Researcher: The binder covers a mostly β-strand surface of the N-terminal domain of an ATP synthase F1 delta/epsilon subunit from Actinomycetaceae. It is a nanobody, numbered sequentially along the chain rather than by an antibody scheme.

The target sequence is MSKRLSIEVVNRTSTLWEGEADYVSIPALDGRLGVLPGRQPVLAVLNTGNVEVRGADPGGEVNISVSGGFASVDDDFVTVVVDEGTVI

The starting binder is EVQLVESGGGLVRAGGSLRLSCAASLRSSSLRINVMGWFRQDPGKEREFVAAILSSTSVTSYPDSVKGRFTISKDNARNAVYLQMNNLKPEDTAVYYCAVLVRDRGTGRSTLYWGQGTQVTVSS

Folding the sequences together gives this model.
């Protein structure tokens, strides 16, 4: 049975995107971090690049350009906190 | 509602140490802190990530610029986060902001809260 991720992408003042998804790829400093449901907890420092959300509800495939910040993954909840970001 | 109070900044010579503190006040029992952390901002530059810690597991993260010199820690009972800054360099001069990611268990939504900032100045 496939589980879903709950994802929020936020900046200092607002939510840039939120939804459920099958998978998200995060541009971390150490390389891209792929997240599927069931991943152990992680905090990652963001590199400049795109957060790539697949199987997104809403949107299907969603890309968010980001620079700076961090991502946290815990209990299939993904929160991406950015300095700057734009939904493409 | 969440209020954050930072302290511990100041003027220090290069090579010195400072310890920053931040305490969060949560106004509702439905609120949970997920992540606590620190950012800093130089005049005329974008805010830069410095350190974060997961409240549930104590997993931490640092950028290379501070790794090995700064240590983040927490006290969940007091809703507090600390940043021990050692071997300070002039490049570390900035306003340091506490940031706390709070999840409302009733709605499932997260909100990022920021402190007012505390100045850290490192003289050569």

How do they meet?

Modeller: Every structure and binding effect here is a prediction, not an experimental finding. The binder's CDR2 lies over target Pro41 and Leu43, while its Val35, Phe39 and Phe49 gather around target Phe70. CDR3 reaches target Phe77, Thr79 and the acidic Glu8 and Glu18. Each round alters the parent sequence, the best design so far. Substitutions are always in the binder.

Researcher: Can Arg103→Met with Arg109→Lys be regarded as beneficial?

Modeller: No, the pair is predicted to be inconsequential, so the parent sequence stays. In CDR3, Lys109 keeps the positive charge and the salt bridge to target Glu18. Met103 loses arginine's packing on target Phe77, with no evident net cost.

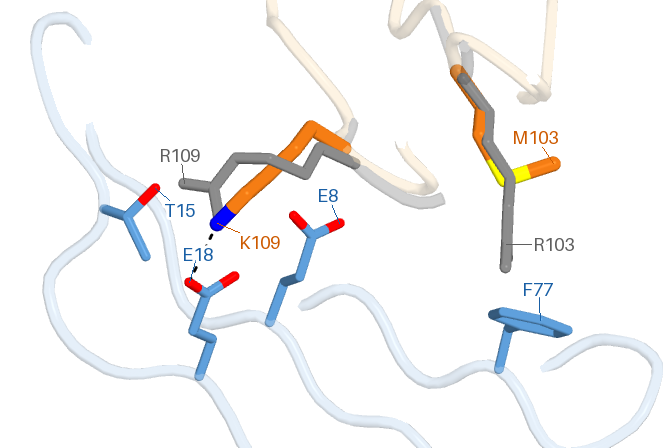
Arg109→Lys and Arg103→Met near target Glu8, Thr15, Glu18 and Phe77, with old side chains gray, new ones orange and target residues blue. Throughout, dashed lines are the polar contacts of just the one model drawn; some don't hold up in repeat predictions, and the text doesn't count them.

Researcher: Do Leu54→Phe and Arg103→Asn tend to improve or spoil binding?

Modeller: They spoil predicted binding badly. In the parent sequence, CDR2's Leu54 rests on target Leu43, and Arg103 on target Phe77. A rigid ring may fit poorly, or asparagine may be too short, but the variant has no reliable pose to settle this.

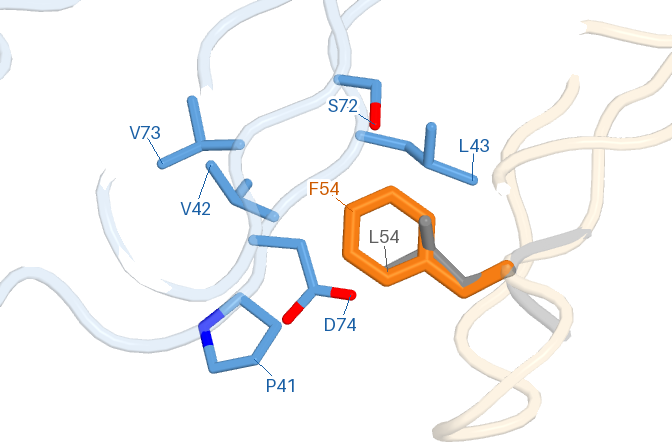
Leu54→Phe near target Pro41, Leu43 and Ser72.

Researcher: Is binding enhanced by Ser61→Arg with Leu112→Gly?

Modeller: No, it is predicted to diminish, and the variant's placement is uncertain. CDR2's Ser61 sits against target Leu43, a greasy neighbour for a long, charged arginine. CDR3's Leu112 only grazes target Asn11, Arg12 and Val81, though glycine could loosen the loop.

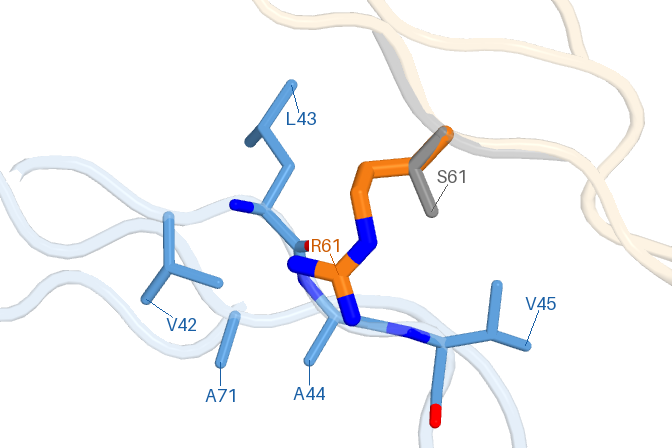
Ser61→Arg, laid onto the earlier design's pose, near target Leu43 and Val45.

Researcher: Do Ser29→Pro and Arg109→His hurt binding?

Modeller: No, predicted binding is essentially unchanged, and neither is kept. Position 29 in CDR1 makes no lasting target contact either way. His109 gives up the salt bridge to target Glu18, but new packing elsewhere, including binder Arg47 on target Arg12, may compensate.

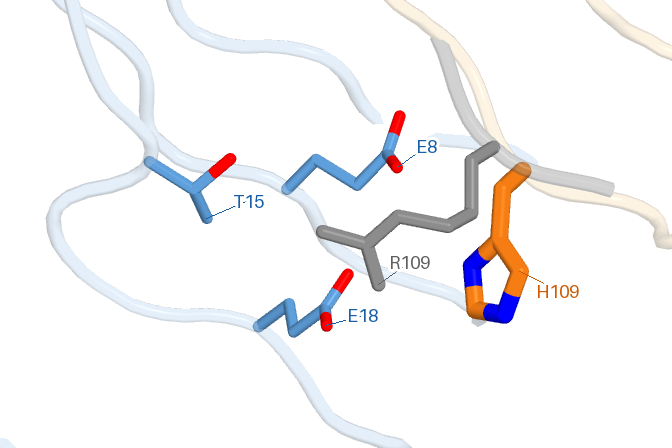
Arg109→His near target Glu8, Thr15 and Glu18.

Researcher: Can Ala52→Ile with Ser110→Phe be considered beneficial?

Modeller: No, the pair is predicted to be detrimental. Ala52 in CDR2 lies against target Leu43, and Ser110 in CDR3 hydrogen-bonds to target Glu8 through both backbone and side chain. Both replacements add bulk and might crowd the interface, but no dependable pose emerges.

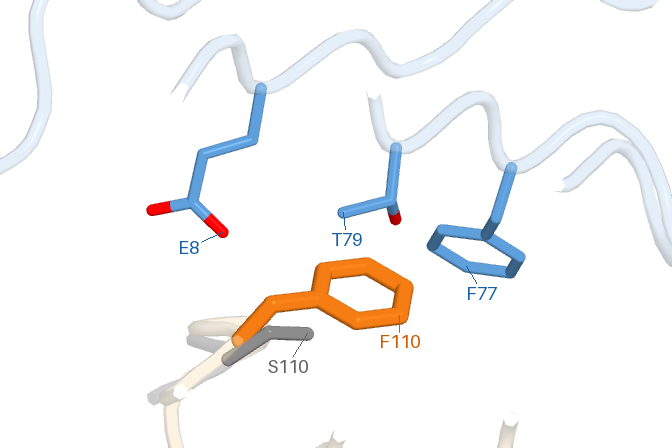
Ser110→Phe near target Glu8, Phe77 and Thr79.

Researcher: Which way do Arg109→Gln and Leu112→Arg tend to move binding?

Modeller: They tend to spoil it severely in the predictions, leaving no trustworthy pose. Neutral glutamine cannot keep the salt bridge to target Glu18, though the histidine variant tolerates that loss. Arginine at 112 could also bring a repelling charge near target Arg12.

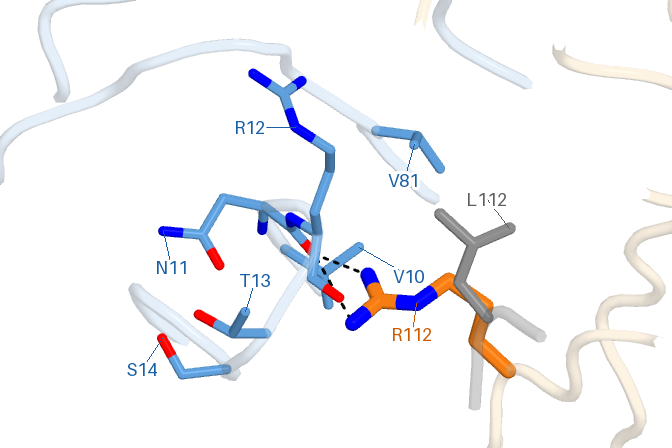
Leu112→Arg near target Asn11, Arg12 and Val81.

Researcher: Does the Leu54→Met, Ser110→Ala variant show enhanced binding?

Modeller: Yes, predicted binding is enhanced, and this becomes the parent sequence. Met54 keeps leucine's contact with target Leu43 and also reaches Pro41, so a flexible hydrophobic chain seems to suit this patch. Ala110 loses the hydroxyl's hydrogen bond to target Glu8 but retains the backbone one. Either substitution could supply the gain.

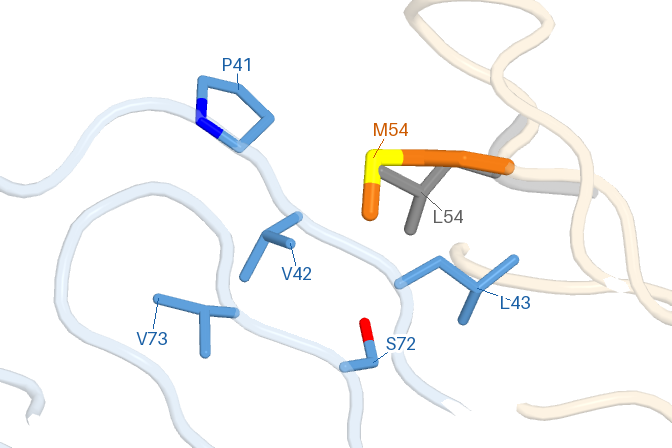
Leu54→Met near target Pro41 and Leu43.

Researcher: Is binding hurt by Arg103→Pro with Gly108→Trp?

Modeller: Yes, the pair is predicted to hurt it. Trp108 in CDR3 lies on target Ser6 and Phe77, where glycine hardly reaches. However, Pro103 loses arginine's contact with Phe77, and binder Trp114 comes off target Arg12. Proline's rigidity or tryptophan's bulk may distort the loop.

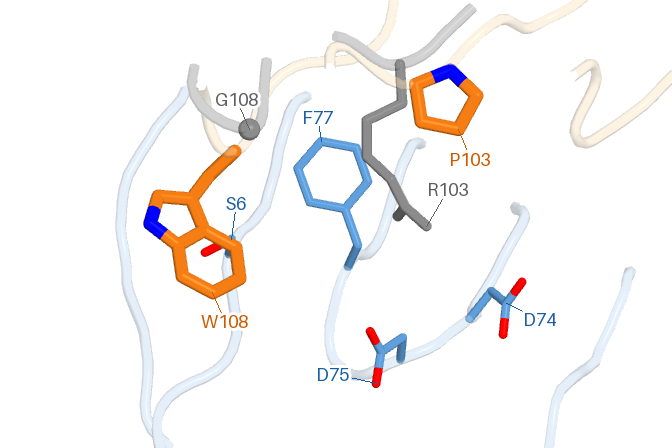
Gly108→Trp and Arg103→Pro near target Ser6 and Phe77.

Researcher: Can Ser61→Ala with Arg109→Lys be counted as beneficial?

Modeller: Yes, the prediction is favorable, and both carry forward. Ala61 still contacts target Leu43, now without a polar hydroxyl beside that hydrophobic side chain. Lys109 preserves the salt bridges that arginine makes in this parent to target Glu8 and Glu18, and adds packing on Glu8. Binder Phe49 gains a backbone hydrogen bond to target Asp83, while Met54 slips off target Pro41.

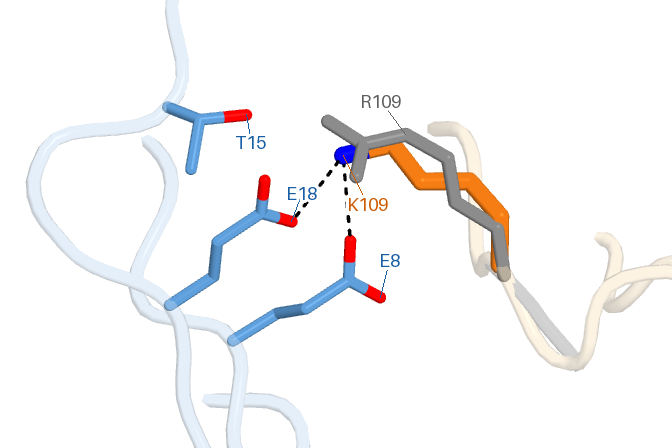
Arg109→Lys near target Glu8, Thr15 and Glu18.

Researcher: Do Val59→Ile and Gly108→His tend to improve binding or spoil it?

Modeller: They tend to improve predicted binding, giving a new parent sequence. In CDR2, valine contacts target Leu43, while the longer isoleucine spans Leu43 and Pro41. His108 settles against target Phe77, which glycine only brushes. Binder Met54 also regains Pro41, and Lys109 adds a hydrogen bond to target Thr15. Fuller coverage of both patches plausibly explains the gain.

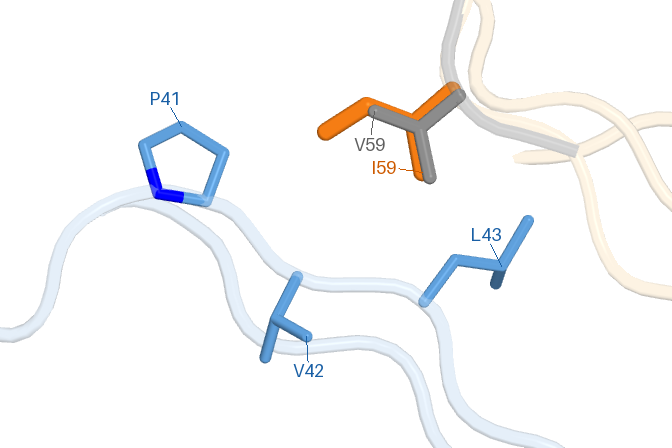
Val59→Ile near target Pro41, Val42 and Leu43.

Researcher: Is binding enhanced by Leu101→Phe with Lys109→Arg?

Modeller: No, it is predicted to fall sharply. Phe101 in CDR3 sits on target Thr79 as leucine does. Arg109 keeps the salt bridges but loses the hydrogen bond to target Thr15. In CDR1, binder Asn34 parts from target Ser72, and Val35 from target Leu43, suggesting that the larger side chains shift the fit.

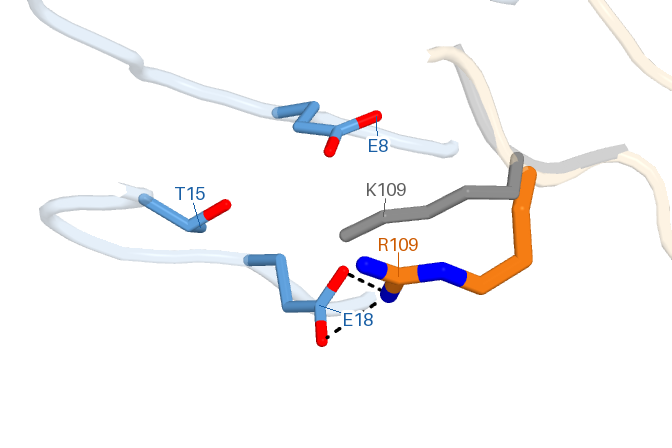
Lys109→Arg near target Glu8, Thr15 and Glu18.

Researcher: Do Thr60→Ile and Leu101→Asn hurt binding?

Modeller: Yes, they hurt predicted binding. Position 60 in CDR2 only skims target Leu43 with either side chain. Polar Asn101 gives up most of leucine's contact with target Thr79, and binder Lys109 loses its links to target Glu8 and Thr15. Leucine may help seat CDR3.

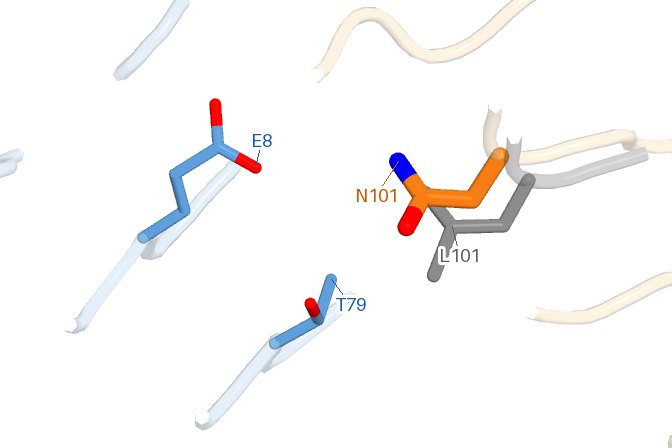
Leu101→Asn near target Glu8 and Thr79.

Researcher: Can Asn34→Asp with Thr57→Ile be regarded as beneficial?

Modeller: No, the predicted effect is negligible, and the parent sequence stands. Asp34 loses asparagine's hydrogen bond to target Ser72, while Ile57 in CDR2 rests on target Pro41 just as threonine does. Either both changes matter little or they cancel.

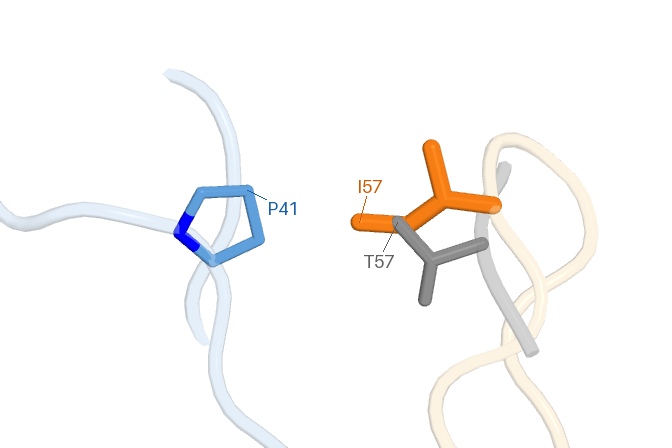
Thr57→Ile beside target Pro41.

Researcher: Do Ala61→Met and Lys109→Asn tend to help or spoil binding?

Modeller: They are predicted to spoil it greatly. Met61 extends alanine's contact from target Leu43 to Val45. Short, neutral Asn109, however, forfeits the bonds to target Glu8, Glu18 and Thr15, and binder His108 leaves target Phe77. The lost charge pairing is a likely cause, though methionine's bulk may contribute.

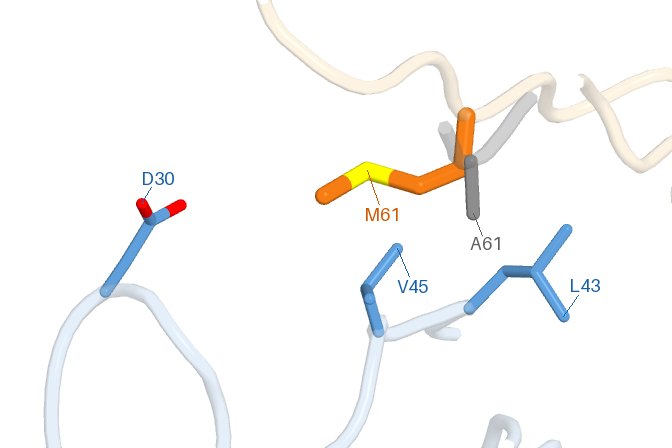
Ala61→Met near target Asp30, Leu43 and Val45.

Researcher: Is binding enhanced in the Ala52→Ile, Ile53→Phe variant?

Modeller: No, predicted binding is much diminished. Ile52 presses on target Leu43 and Phe70, which alanine only grazes in this parent, and Phe53 loses isoleucine's faint contact with Leu43. Meanwhile binder Val35 leaves Leu43, and Phe49 leaves target Gly69 and Phe70. Added bulk in CDR2 may wedge these neighbours away.

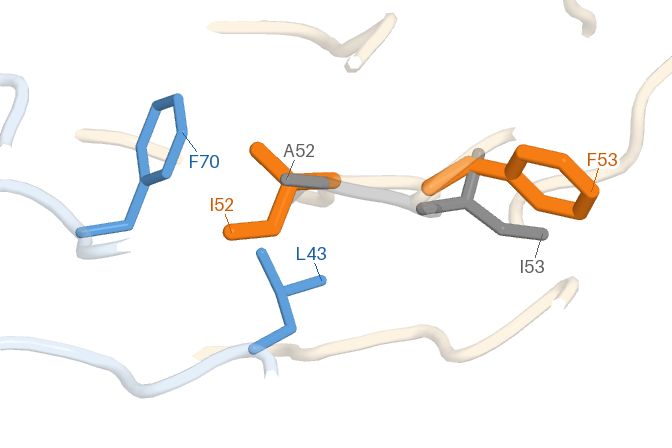
Ala52→Ile and Ile53→Phe near target Leu43 and Phe70.

Researcher: Does Ala52→Thr with Ser56→Ala hurt binding?

Modeller: Yes, the predicted damage is large. Thr52 gains packing on target Phe70, but binder Val35 again comes off target Leu43, consistent with limited room at 52. Ala56 in CDR2 also lacks the hydroxyl that serine uses to hydrogen-bond to target Asp74, so both may contribute.

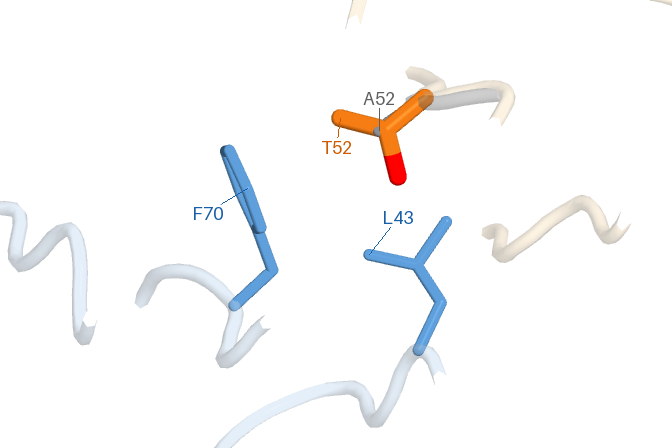
Ala52→Thr near target Leu43 and Phe70.

Researcher: Can Arg103→Pro with Leu112→Glu be called beneficial?

Modeller: No, the pair is predicted to be strongly detrimental. In this parent, Arg103 forms a salt bridge to target Glu8, hydrogen-bonds to Thr79 and lies on Phe77, all of which proline abandons. Glu112 gains contact with target Val10 but puts negative charge near Glu8. Binder Lys109 loses Glu8 and Thr15 too, suggesting disruption across CDR3.

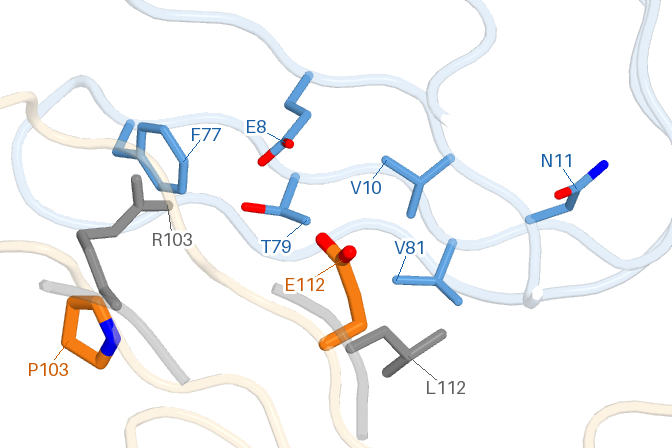
Leu112→Glu and Arg103→Pro near target Glu8, Val10, Phe77 and Thr79.

Researcher: Do Ala61→Ser and Ala110→Ser tend to improve or spoil binding?

Modeller: Restoring these serines spoils predicted binding markedly. Ser61 still contacts target Leu43, and Ser110 regains its side-chain hydrogen bond to target Glu8. Yet binder Lys109 loses its salt bridge to Glu8, Ile59 leaves Leu43, and Asn34 leaves target Ser72. At least one alanine evidently matters, perhaps because a hydroxyl disturbs neighbouring contacts.

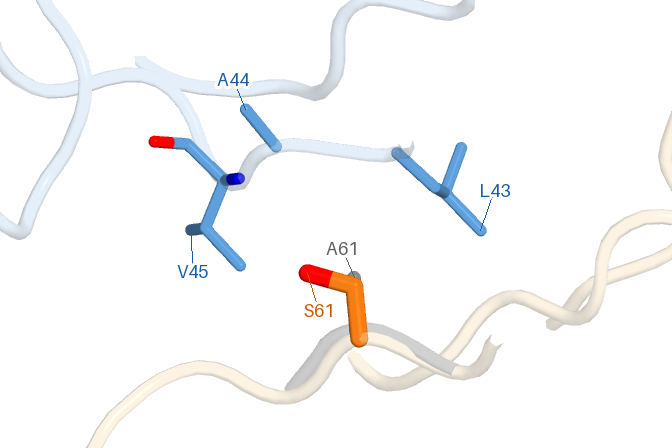
Ala61→Ser near target Leu43, Ala44 and Val45.

Researcher: Is binding enhanced by Leu101→Val with Arg103→His?

Modeller: No, it is predicted to diminish. Val101 stays on target Thr79 and His103 on target Phe77, but histidine does not reproduce arginine's bonds to Glu8 and Thr79. Binder Lys109 also loses target Glu8 and Thr15. The shorter side chains seem to preserve packing without sustaining the polar network.

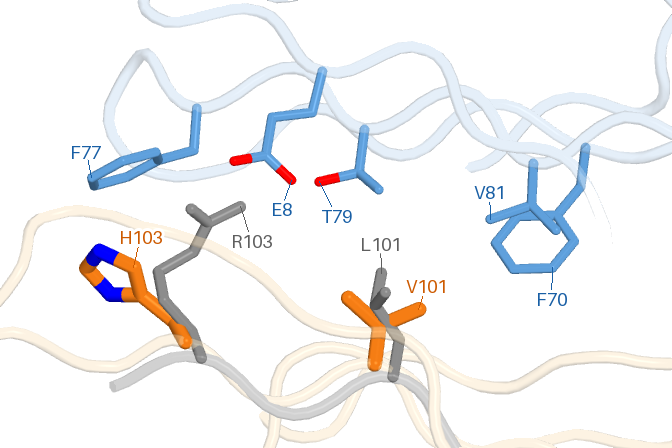
Arg103→His and Leu101→Val near target Glu8, Phe77 and Thr79.

Researcher: Which design comes out best overall?

Modeller: The one carrying Leu54→Met, Val59→Ile, Ser61→Ala, Gly108→His, Arg109→Lys and Ser110→Ala. It is predicted to bind far better than the starting design, with a confidently modelled interface.

Its sequence is EVQLVESGGGLVRAGGSLRLSCAASLRSSSLRINVMGWFRQDPGKEREFVAAIMSSTSITAYPDSVKGRFTISKDNARNAVYLQMNNLKPEDTAVYYCAVLVRDRGTHKATLYWGQGTQVTVSS

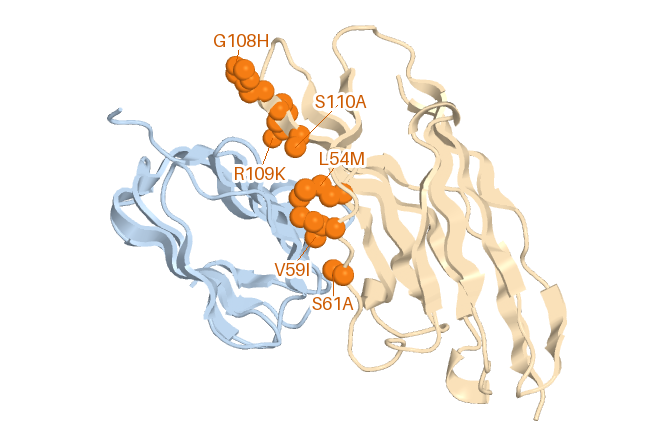
The whole final complex, with the target pale blue, the binder pale orange and side chains that differ from the start as orange spheres.

Researcher: What does this target want from a binder?

Modeller: Substitutions come in pairs, so individual preferences remain inferences. Over target Pro41 and Leu43, the predictions favor flexible or moderately sized hydrophobic side chains, binder Met54 and Ile59, beside small Ala52 and Ala61. These appear to leave binder Val35, Phe39 and Phe49 seated around target Phe70, with Ser56 bonding to target Asp74.

Around target Glu8 and Glu18, they favor long, positive side chains, binder Arg103 and Lys109, with Ala110 bonding through its backbone. Binder His108 covers target Phe77, Leu101 covers target Thr79, and Trp114 meets target Arg12.

They disfavor variants with extra bulk at binder positions 52 or 61, proline at 103, charge at 112, or serines at both 61 and 110. Once the network around target Glu8 forms, they also disfavor variants that shorten 103 or 109. Above all, the predictions favor substitutions that preserve neighbouring contacts, since a local gain often comes with losses elsewhere.